Researcher: The target is large ribosomal subunit protein uL22 from Myxococcota, with this sequence: MQARALVRGISMSPRKMRVVANLVRNKSVEHAVGLLDLMPKKAAGIISKAIKSAAANAEERSGGDASIDQLRIHTIAVDGGSIAKRWMPRSMGRANRINHRTSHLTVVVTDDE

The starting minibinder is: NLAALFRELGEEGTRELIRQMIRVYRVFRRDDEDDDYEEESEEEERRISAAVEETWQLVAAGQLDAFLASL

This is the structural model for those sequences.
Amino acid sequence: MQARALVRGISMSPRKMRVVANLVRNKSVEHAVGLLDLMPKKAAGIISKAIKSAAANAEERSGGDASIDQLRIHTIAVDGGSIAKRWMPRSMGRANRINHRTSHLTVVVTDDE
Amino acid sequence: NLAALFRELGEEGTRELIRQMIRVYRVFRRDDEDDDYEEESEEEERRISAAVEETWQLVAAGQLDAFLASL
Repeated sequence: MQARALVRGISMSPRKMRVVANLVRNKSVEHAVGLLDLMPKKAAGIISKAIKSAAANAEERSGGDASIDQLRIHTIAVDGGSIAKRWMPRSMGRANRINHRTSHLTVVVTDDE
Repeated sequence: NLAALFRELGEEGTRELIRQMIRVYRVFRRDDEDDDYEEESEEEERRISAAVEETWQLVAAGQLDAFLASL
């Protein structure tokens, strides 16, 4: 059984999000949240919240059979949502590079095993 | 909880986790990159490995609070 949480429009670069996501990849939900709660970084809080949402969805779908301590992170993926600020000019002026990076985060947890 | 994770990971696993945490902090300290390089040079990897060993000594000595404060 799997459950998912999706967070879109995160105002943080995919590189920063991915380095934190890599830290918790393949960990249990309990361990991942514990690690992320120790880190005073915005990305850690965002990912921790997404993991908790996925875990809550898993408990709901299982009717309470899957407790959080049995869940593991199956997938955690960060996509760059920064398309093209209109015409994809990689050489645009500096002001346009400051705040246009966004990320989308997908977390899937499972009770597999 | 964290102590239980370190115990499950063993010495090698804990060192790897520490290395990944150090990489996170280094990425967040750089404001101006994003574009060009990146990949770590051998010299940067040596500095990271030295920091991992230093941090591992705190964990091995049971000084988890000092380790968390160093982050």

Modeller: None of these binders has been made or tested, so every structure and binding effect is a prediction.

Researcher: How does the Val24Gly mutant compare with the starting binder in affinity?

Modeller: It is predicted to fall far short. Val24, on the binder's second helix, rests against the target's Val19, Val20 and Met39. Glycine has no side chain to cover that hydrophobic patch and tends to loosen helices, either of which could explain why the mutant finds no reliable binding position.

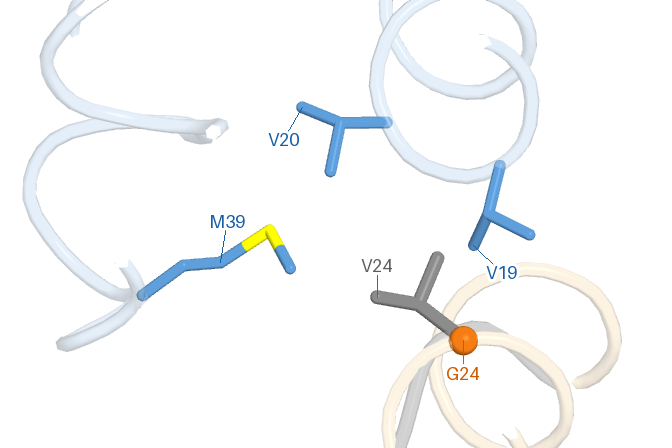
Val24Gly near the target's Val19, Val20 and Met39, with the old side chain gray, the new one orange and target residues blue. Only one of the repeated predictions is pictured each time, with dashes for its possible hydrogen bonds; only those that persist from model to model count as bonds in the text.

Researcher: Does Leu17Glu + Asp35Glu leave binding unchanged?

Modeller: No, predicted binding goes down. In the parent sequence, Leu17 on the second helix meets the target's Leu23 and Leu35, while the loop residue Asp35 forms a salt bridge with the target's Arg101. The mutant's placement is uncertain. A charge among leucines seems the likelier problem, but neither replacement is seen alone.

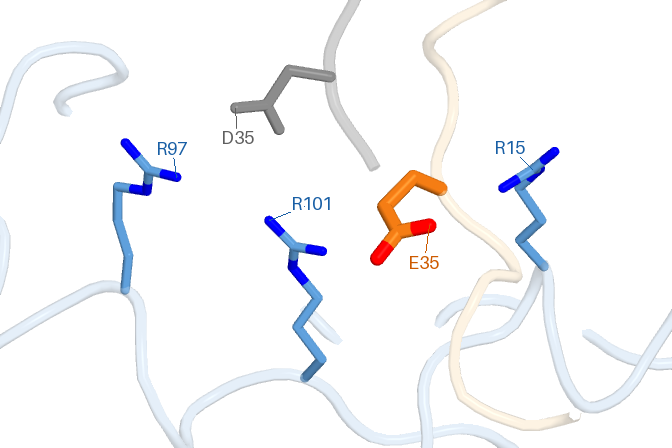
Asp35Glu, overlaid on the earlier pose, with the target's Arg15, Arg97 and Arg101.

Researcher: True or false: Tyr37Asp + Thr55Gly weakens binding.

Modeller: False, it is predicted to strengthen it, and this mutant becomes the parent sequence. Both positions lie on the third helix. Tyr37 only grazes the target's Arg15, and Asp37, Thr55 and Gly55 make no lasting contact. The binder even loses its Asp35 salt bridge and most of Met21's contact with the target's Leu23. Added negative charge may suit this basic target, but the contacts explain neither the gain nor which replacement supplies it.

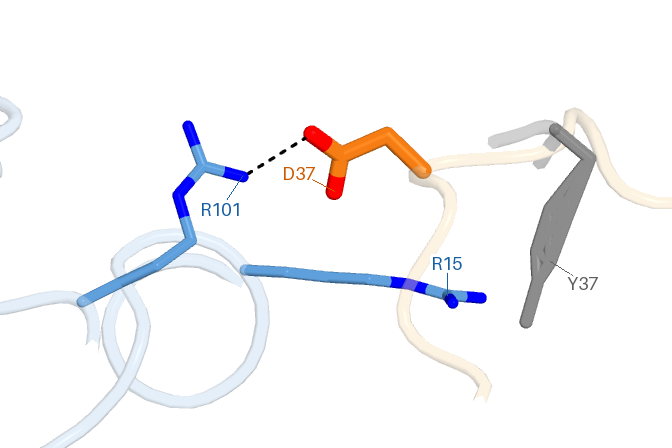
Tyr37Asp, with the old binder overlaid on the new pose, near the target's Arg15 and Arg101.

Researcher: How does Glu33His compare with the new parent sequence?

Modeller: Its predicted affinity is a close match. Neither side chain at this binder loop position holds on to the target, so the lost charge appears to matter little here.

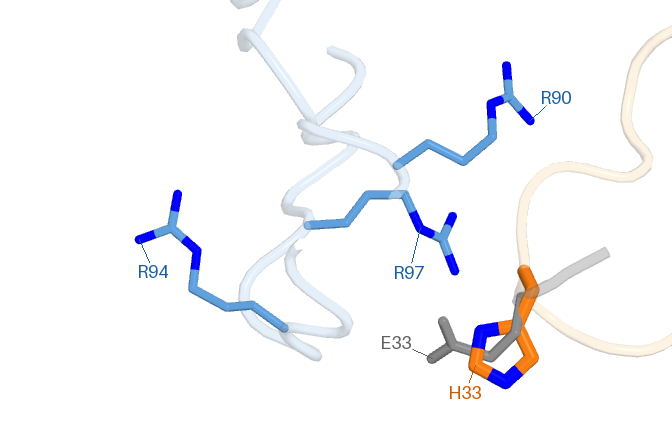
Glu33His with the target's Arg90, Arg94 and Arg97.

Researcher: Is binding unchanged by Glu8Lys + Met21Asn?

Modeller: No, modelled binding drops sharply, and no dependable pose emerges. Glu8, on the first helix, brushes the target's His31, and Met21, on the second, brushes its Leu23. Lysine adds positive charge against a basic protein, while asparagine puts a polar group beside a hydrophobic surface and is poor at forming helices. Either or both could be responsible.

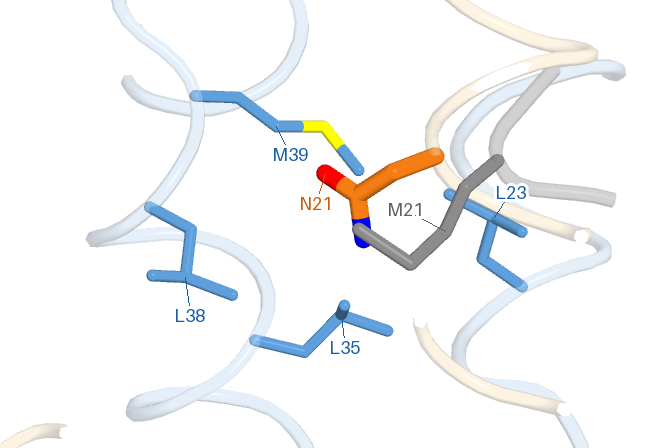
Met21Asn with the target's Leu23, Leu35, Leu38 and Met39.

Researcher: True or false: Val27Gln makes a weaker binder.

Modeller: False; predicted binding barely shifts. Val27, in the binder's loop, lies against the target's Lys16 and Val19. Glutamine keeps both contacts and also reaches the target's Arg15, so this partly charged edge seems to accept polar and nonpolar side chains alike. The valine stays.

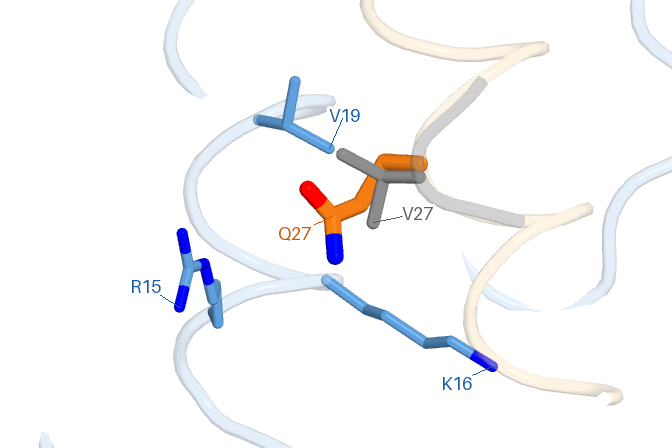
Val27Gln with the target's Arg15, Lys16 and Val19.

Researcher: Where does Arg29Leu + Glu33Asp stand against the parent sequence?

Modeller: About level in predicted affinity. Neither loop position engages the target consistently, before or after. Nearby, the binder's Tyr25 trades its packing against the target's Lys41 for a hydrogen bond to the backbone of the target's Leu38, with no evident net benefit.

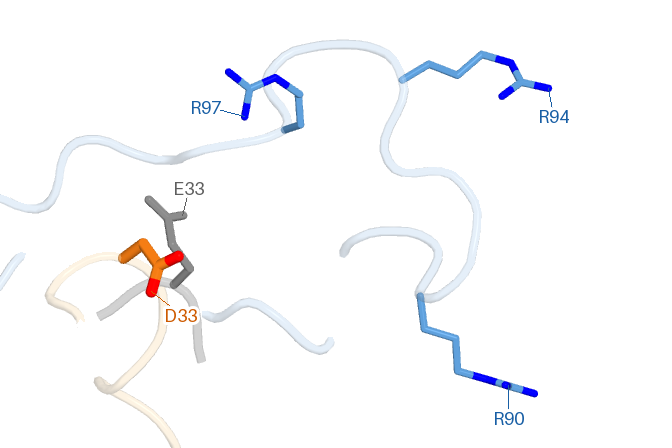
Glu33Asp in the double mutant, with the target's Arg90, Arg94 and Arg97.

Researcher: Does Glu33Asp alone leave binding unchanged?

Modeller: Yes, essentially, by prediction. The shorter acid keeps the charge and still finds no stable partner on the target. That suggests Arg29Leu is close to neutral too.

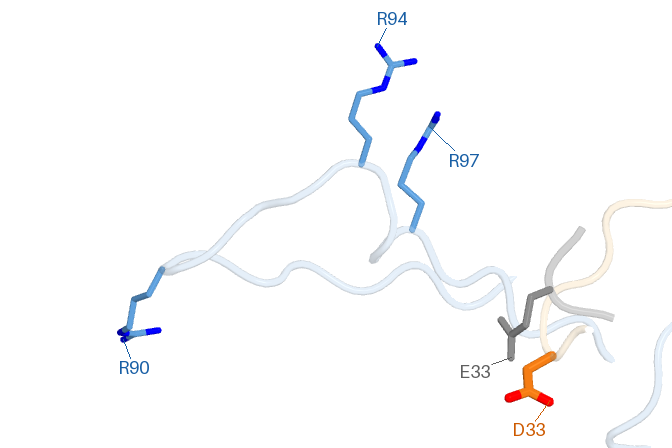
Glu33Asp alone, with the target's Arg90, Arg94 and Arg97.

Researcher: True or false: Asp32Glu weakens binding.

Modeller: False; the computed binding hardly moves. Neither acid at this loop position makes a persistent target contact. The binder's Leu17 slips off the target's Leu35, apparently at little cost.

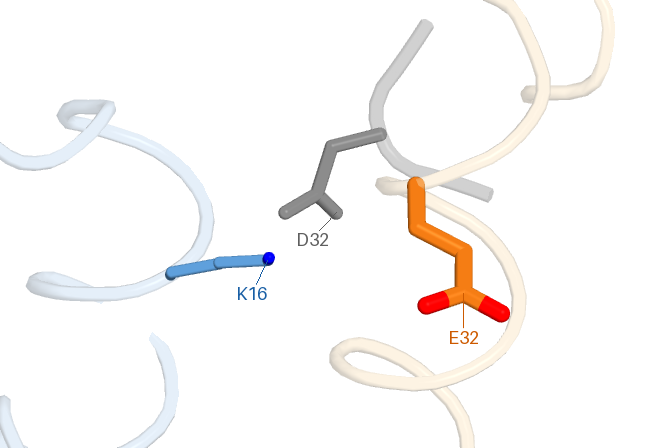
Asp32Glu with the target's Lys16.

Researcher: How does Phe28Tyr compare in affinity?

Modeller: It is expected to match the parent sequence closely. Phe28, in the binder's loop, touches the target's Met12, Lys16, Val20, Lys41 and Ala43. Tyrosine gives up Met12 and Ala43 but hydrogen-bonds to the backbone of Lys16, which may be an even trade.

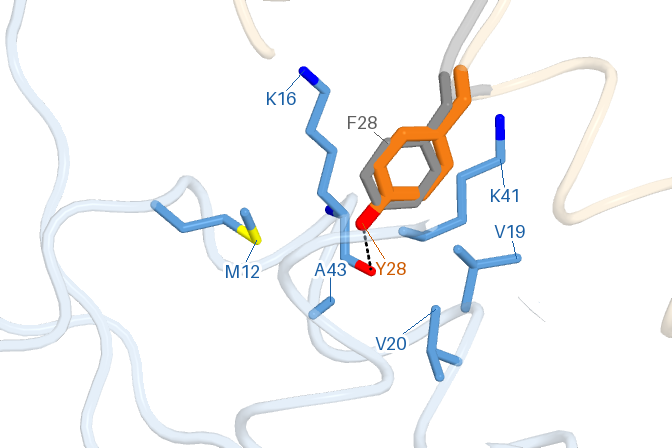
Phe28Tyr with the target's Met12, Lys16, Val20, Lys41 and Ala43.

Researcher: Does Tyr25His leave binding as it is?

Modeller: Yes, the prediction is about the same. Tyr25, at the end of the second helix, lies across the target's Met39, Pro40 and Lys41. Histidine retains only Met39, which suggests the tyrosine ring's wider coverage contributes little.

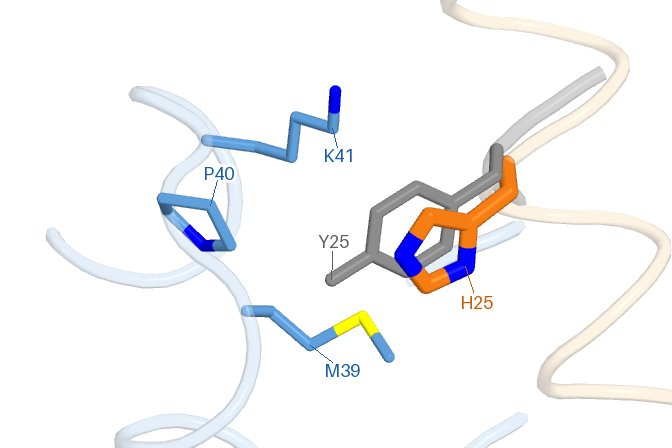
Tyr25His with the target's Met39, Pro40 and Lys41.

Researcher: True or false: Leu17Ile makes a weaker binder.

Modeller: False; modelled binding scarcely changes. Leucine sits against the target's Leu23 and Leu35, whereas isoleucine only skims those two and its Lys27. Taken with the earlier glutamate mutant, this hints that staying nonpolar matters more here than a snug fit.

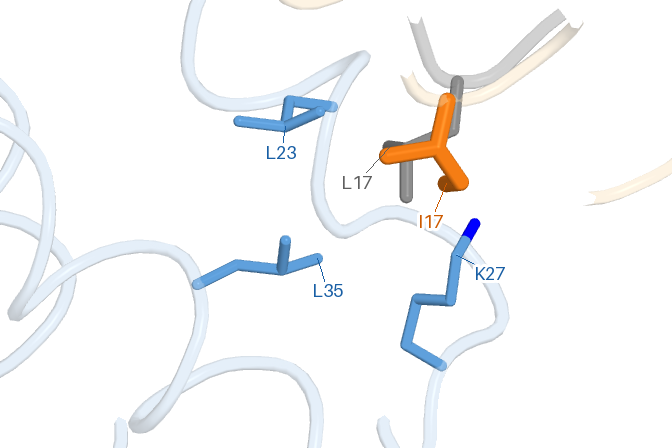
Leu17Ile with the target's Leu23, Lys27 and Leu35.

Researcher: How does Val24Tyr measure up to the parent sequence?

Modeller: The two are predicted to bind about equally. Tyrosine keeps the target's Val20 and Met39, leaves Val19, reaches Leu23 and Lys41, and hydrogen-bonds to the backbone at Met39 and Lys41. Given the glycine result, the position seems to need a side chain covering this patch, though extra bulk brings no clear reward.

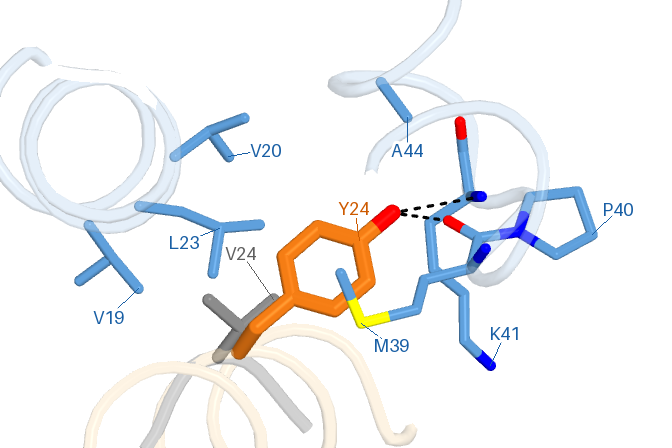
Val24Tyr with the target's Val19, Val20, Leu23, Met39 and Lys41.

Researcher: Is binding unchanged with Leu5Ile + Met21Phe?

Modeller: Yes, in the predictions it is much the same. On the first helix, Ile5 adds the target's Leu35 to the His31 contact that leucine makes. Phe21 spreads over the target's Leu23, Leu35 and Met39, where methionine only brushes Leu23. Both suit this nonpolar surface, yet the added contacts yield no clear gain.

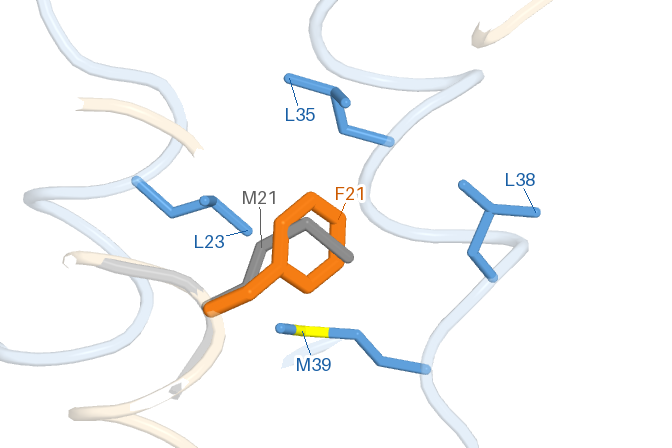
Met21Phe with the target's Leu23, Leu35, Leu38 and Met39.

Researcher: True or false: Arg23Lys + Phe28Leu weakens binding.

Modeller: False; predicted binding holds roughly steady. At position 23 of the second helix, both basic side chains just graze the target's Val19. Leu28 keeps the target's Lys16 and Lys41 but loses Met12, Val20 and Ala43, so the ring's hydrophobic contacts look dispensable.

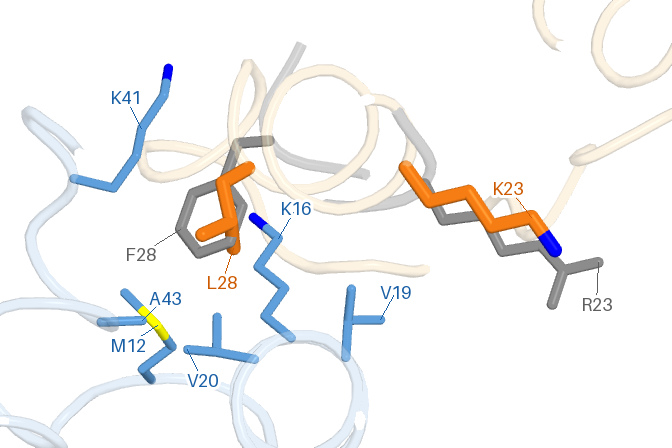
Phe28Leu + Arg23Lys with the target's Met12, Lys16, Val19, Val20, Lys41 and Ala43.

Researcher: How does Phe28Asp compare with the parent sequence?

Modeller: It is predicted to outperform it by a wide margin, and takes over as the parent sequence. Aspartate gives up the ring's packing and forms salt bridges with the target's Lys16 and Lys41. Phenylalanine, tyrosine and leucine all touch those lysines without offsetting their charge, which is probably the difference. The binder's Tyr25 also stops packing against Lys41, instead hydrogen-bonding to it through its own backbone and gaining a bond to the backbone of the target's Leu38.

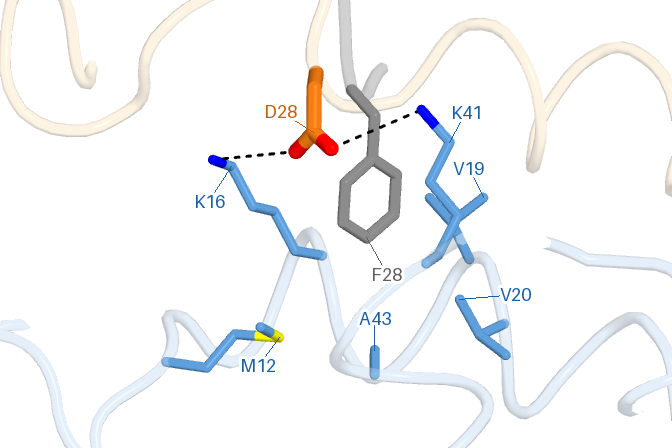
Phe28Asp with the target's Met12, Lys16, Val20, Lys41 and Ala43.

Researcher: Does Tyr25Met leave binding unchanged?

Modeller: No, predicted binding goes up, and the replacement is kept. Like tyrosine, methionine lies against the target's Met39 and Pro40, and its backbone still bonds to the target's Lys41. The hydrogen bond to the target's Leu38 disappears. A flexible nonpolar chain may fit here more easily than a tyrosine or histidine ring, though the contacts alone do not account for the gain.

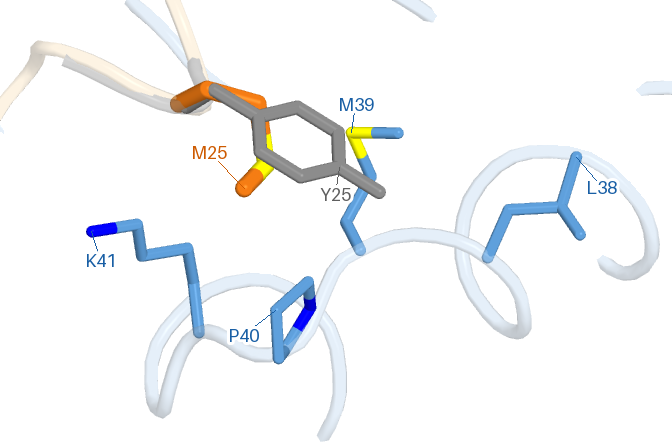
Tyr25Met with the target's Leu38, Met39, Pro40 and Lys41.

Researcher: Which design is best overall?

Modeller: The one carrying Tyr25Met + Phe28Asp + Tyr37Asp + Thr55Gly, which is predicted to bind far better than the start, with a confidently modelled interface. Its sequence is: NLAALFRELGEEGTRELIRQMIRVMRVDRRDDEDDDDEEESEEEERRISAAVEEGWQLVAAGQLDAFLASL

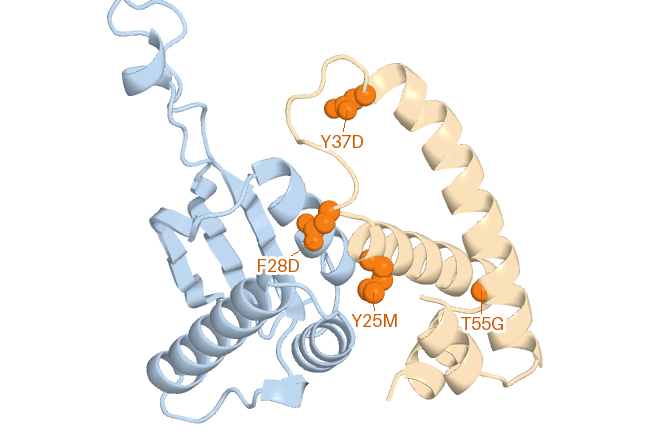
The final complex, with the target pale blue, the binder pale orange and the side chains that differ from the start as orange spheres.

Researcher: What does this target want from a binder?

Modeller: The predictions favor nonpolar helical side chains next to an acidic loop. The binder's Val24 covers the target's Val19, Val20, Leu23 and Met39, with Met21 and Met25 also meeting Met39. The binder's Leu5 and Leu17 extend that surface to the target's Leu35. These positions tolerate some variation in shape, and methionine is favored over tyrosine at 25.

In the loop, the clearest predicted gain comes from aspartate at 28, paired with the target's Lys16 and Lys41. In the final model, the binder's Asp32 and Glu33 also form salt bridges with the target's Arg15 and Arg101, respectively, although earlier replacements at both make little difference.

The predictions argue against glycine at binder position 24. Less certainly, since each comes with a second replacement, they also argue against glutamate at 17, lysine at 8 and asparagine at 21. Simply adding contacts with larger side chains brings no predicted advantage, whereas matching the target's charge at position 28 does.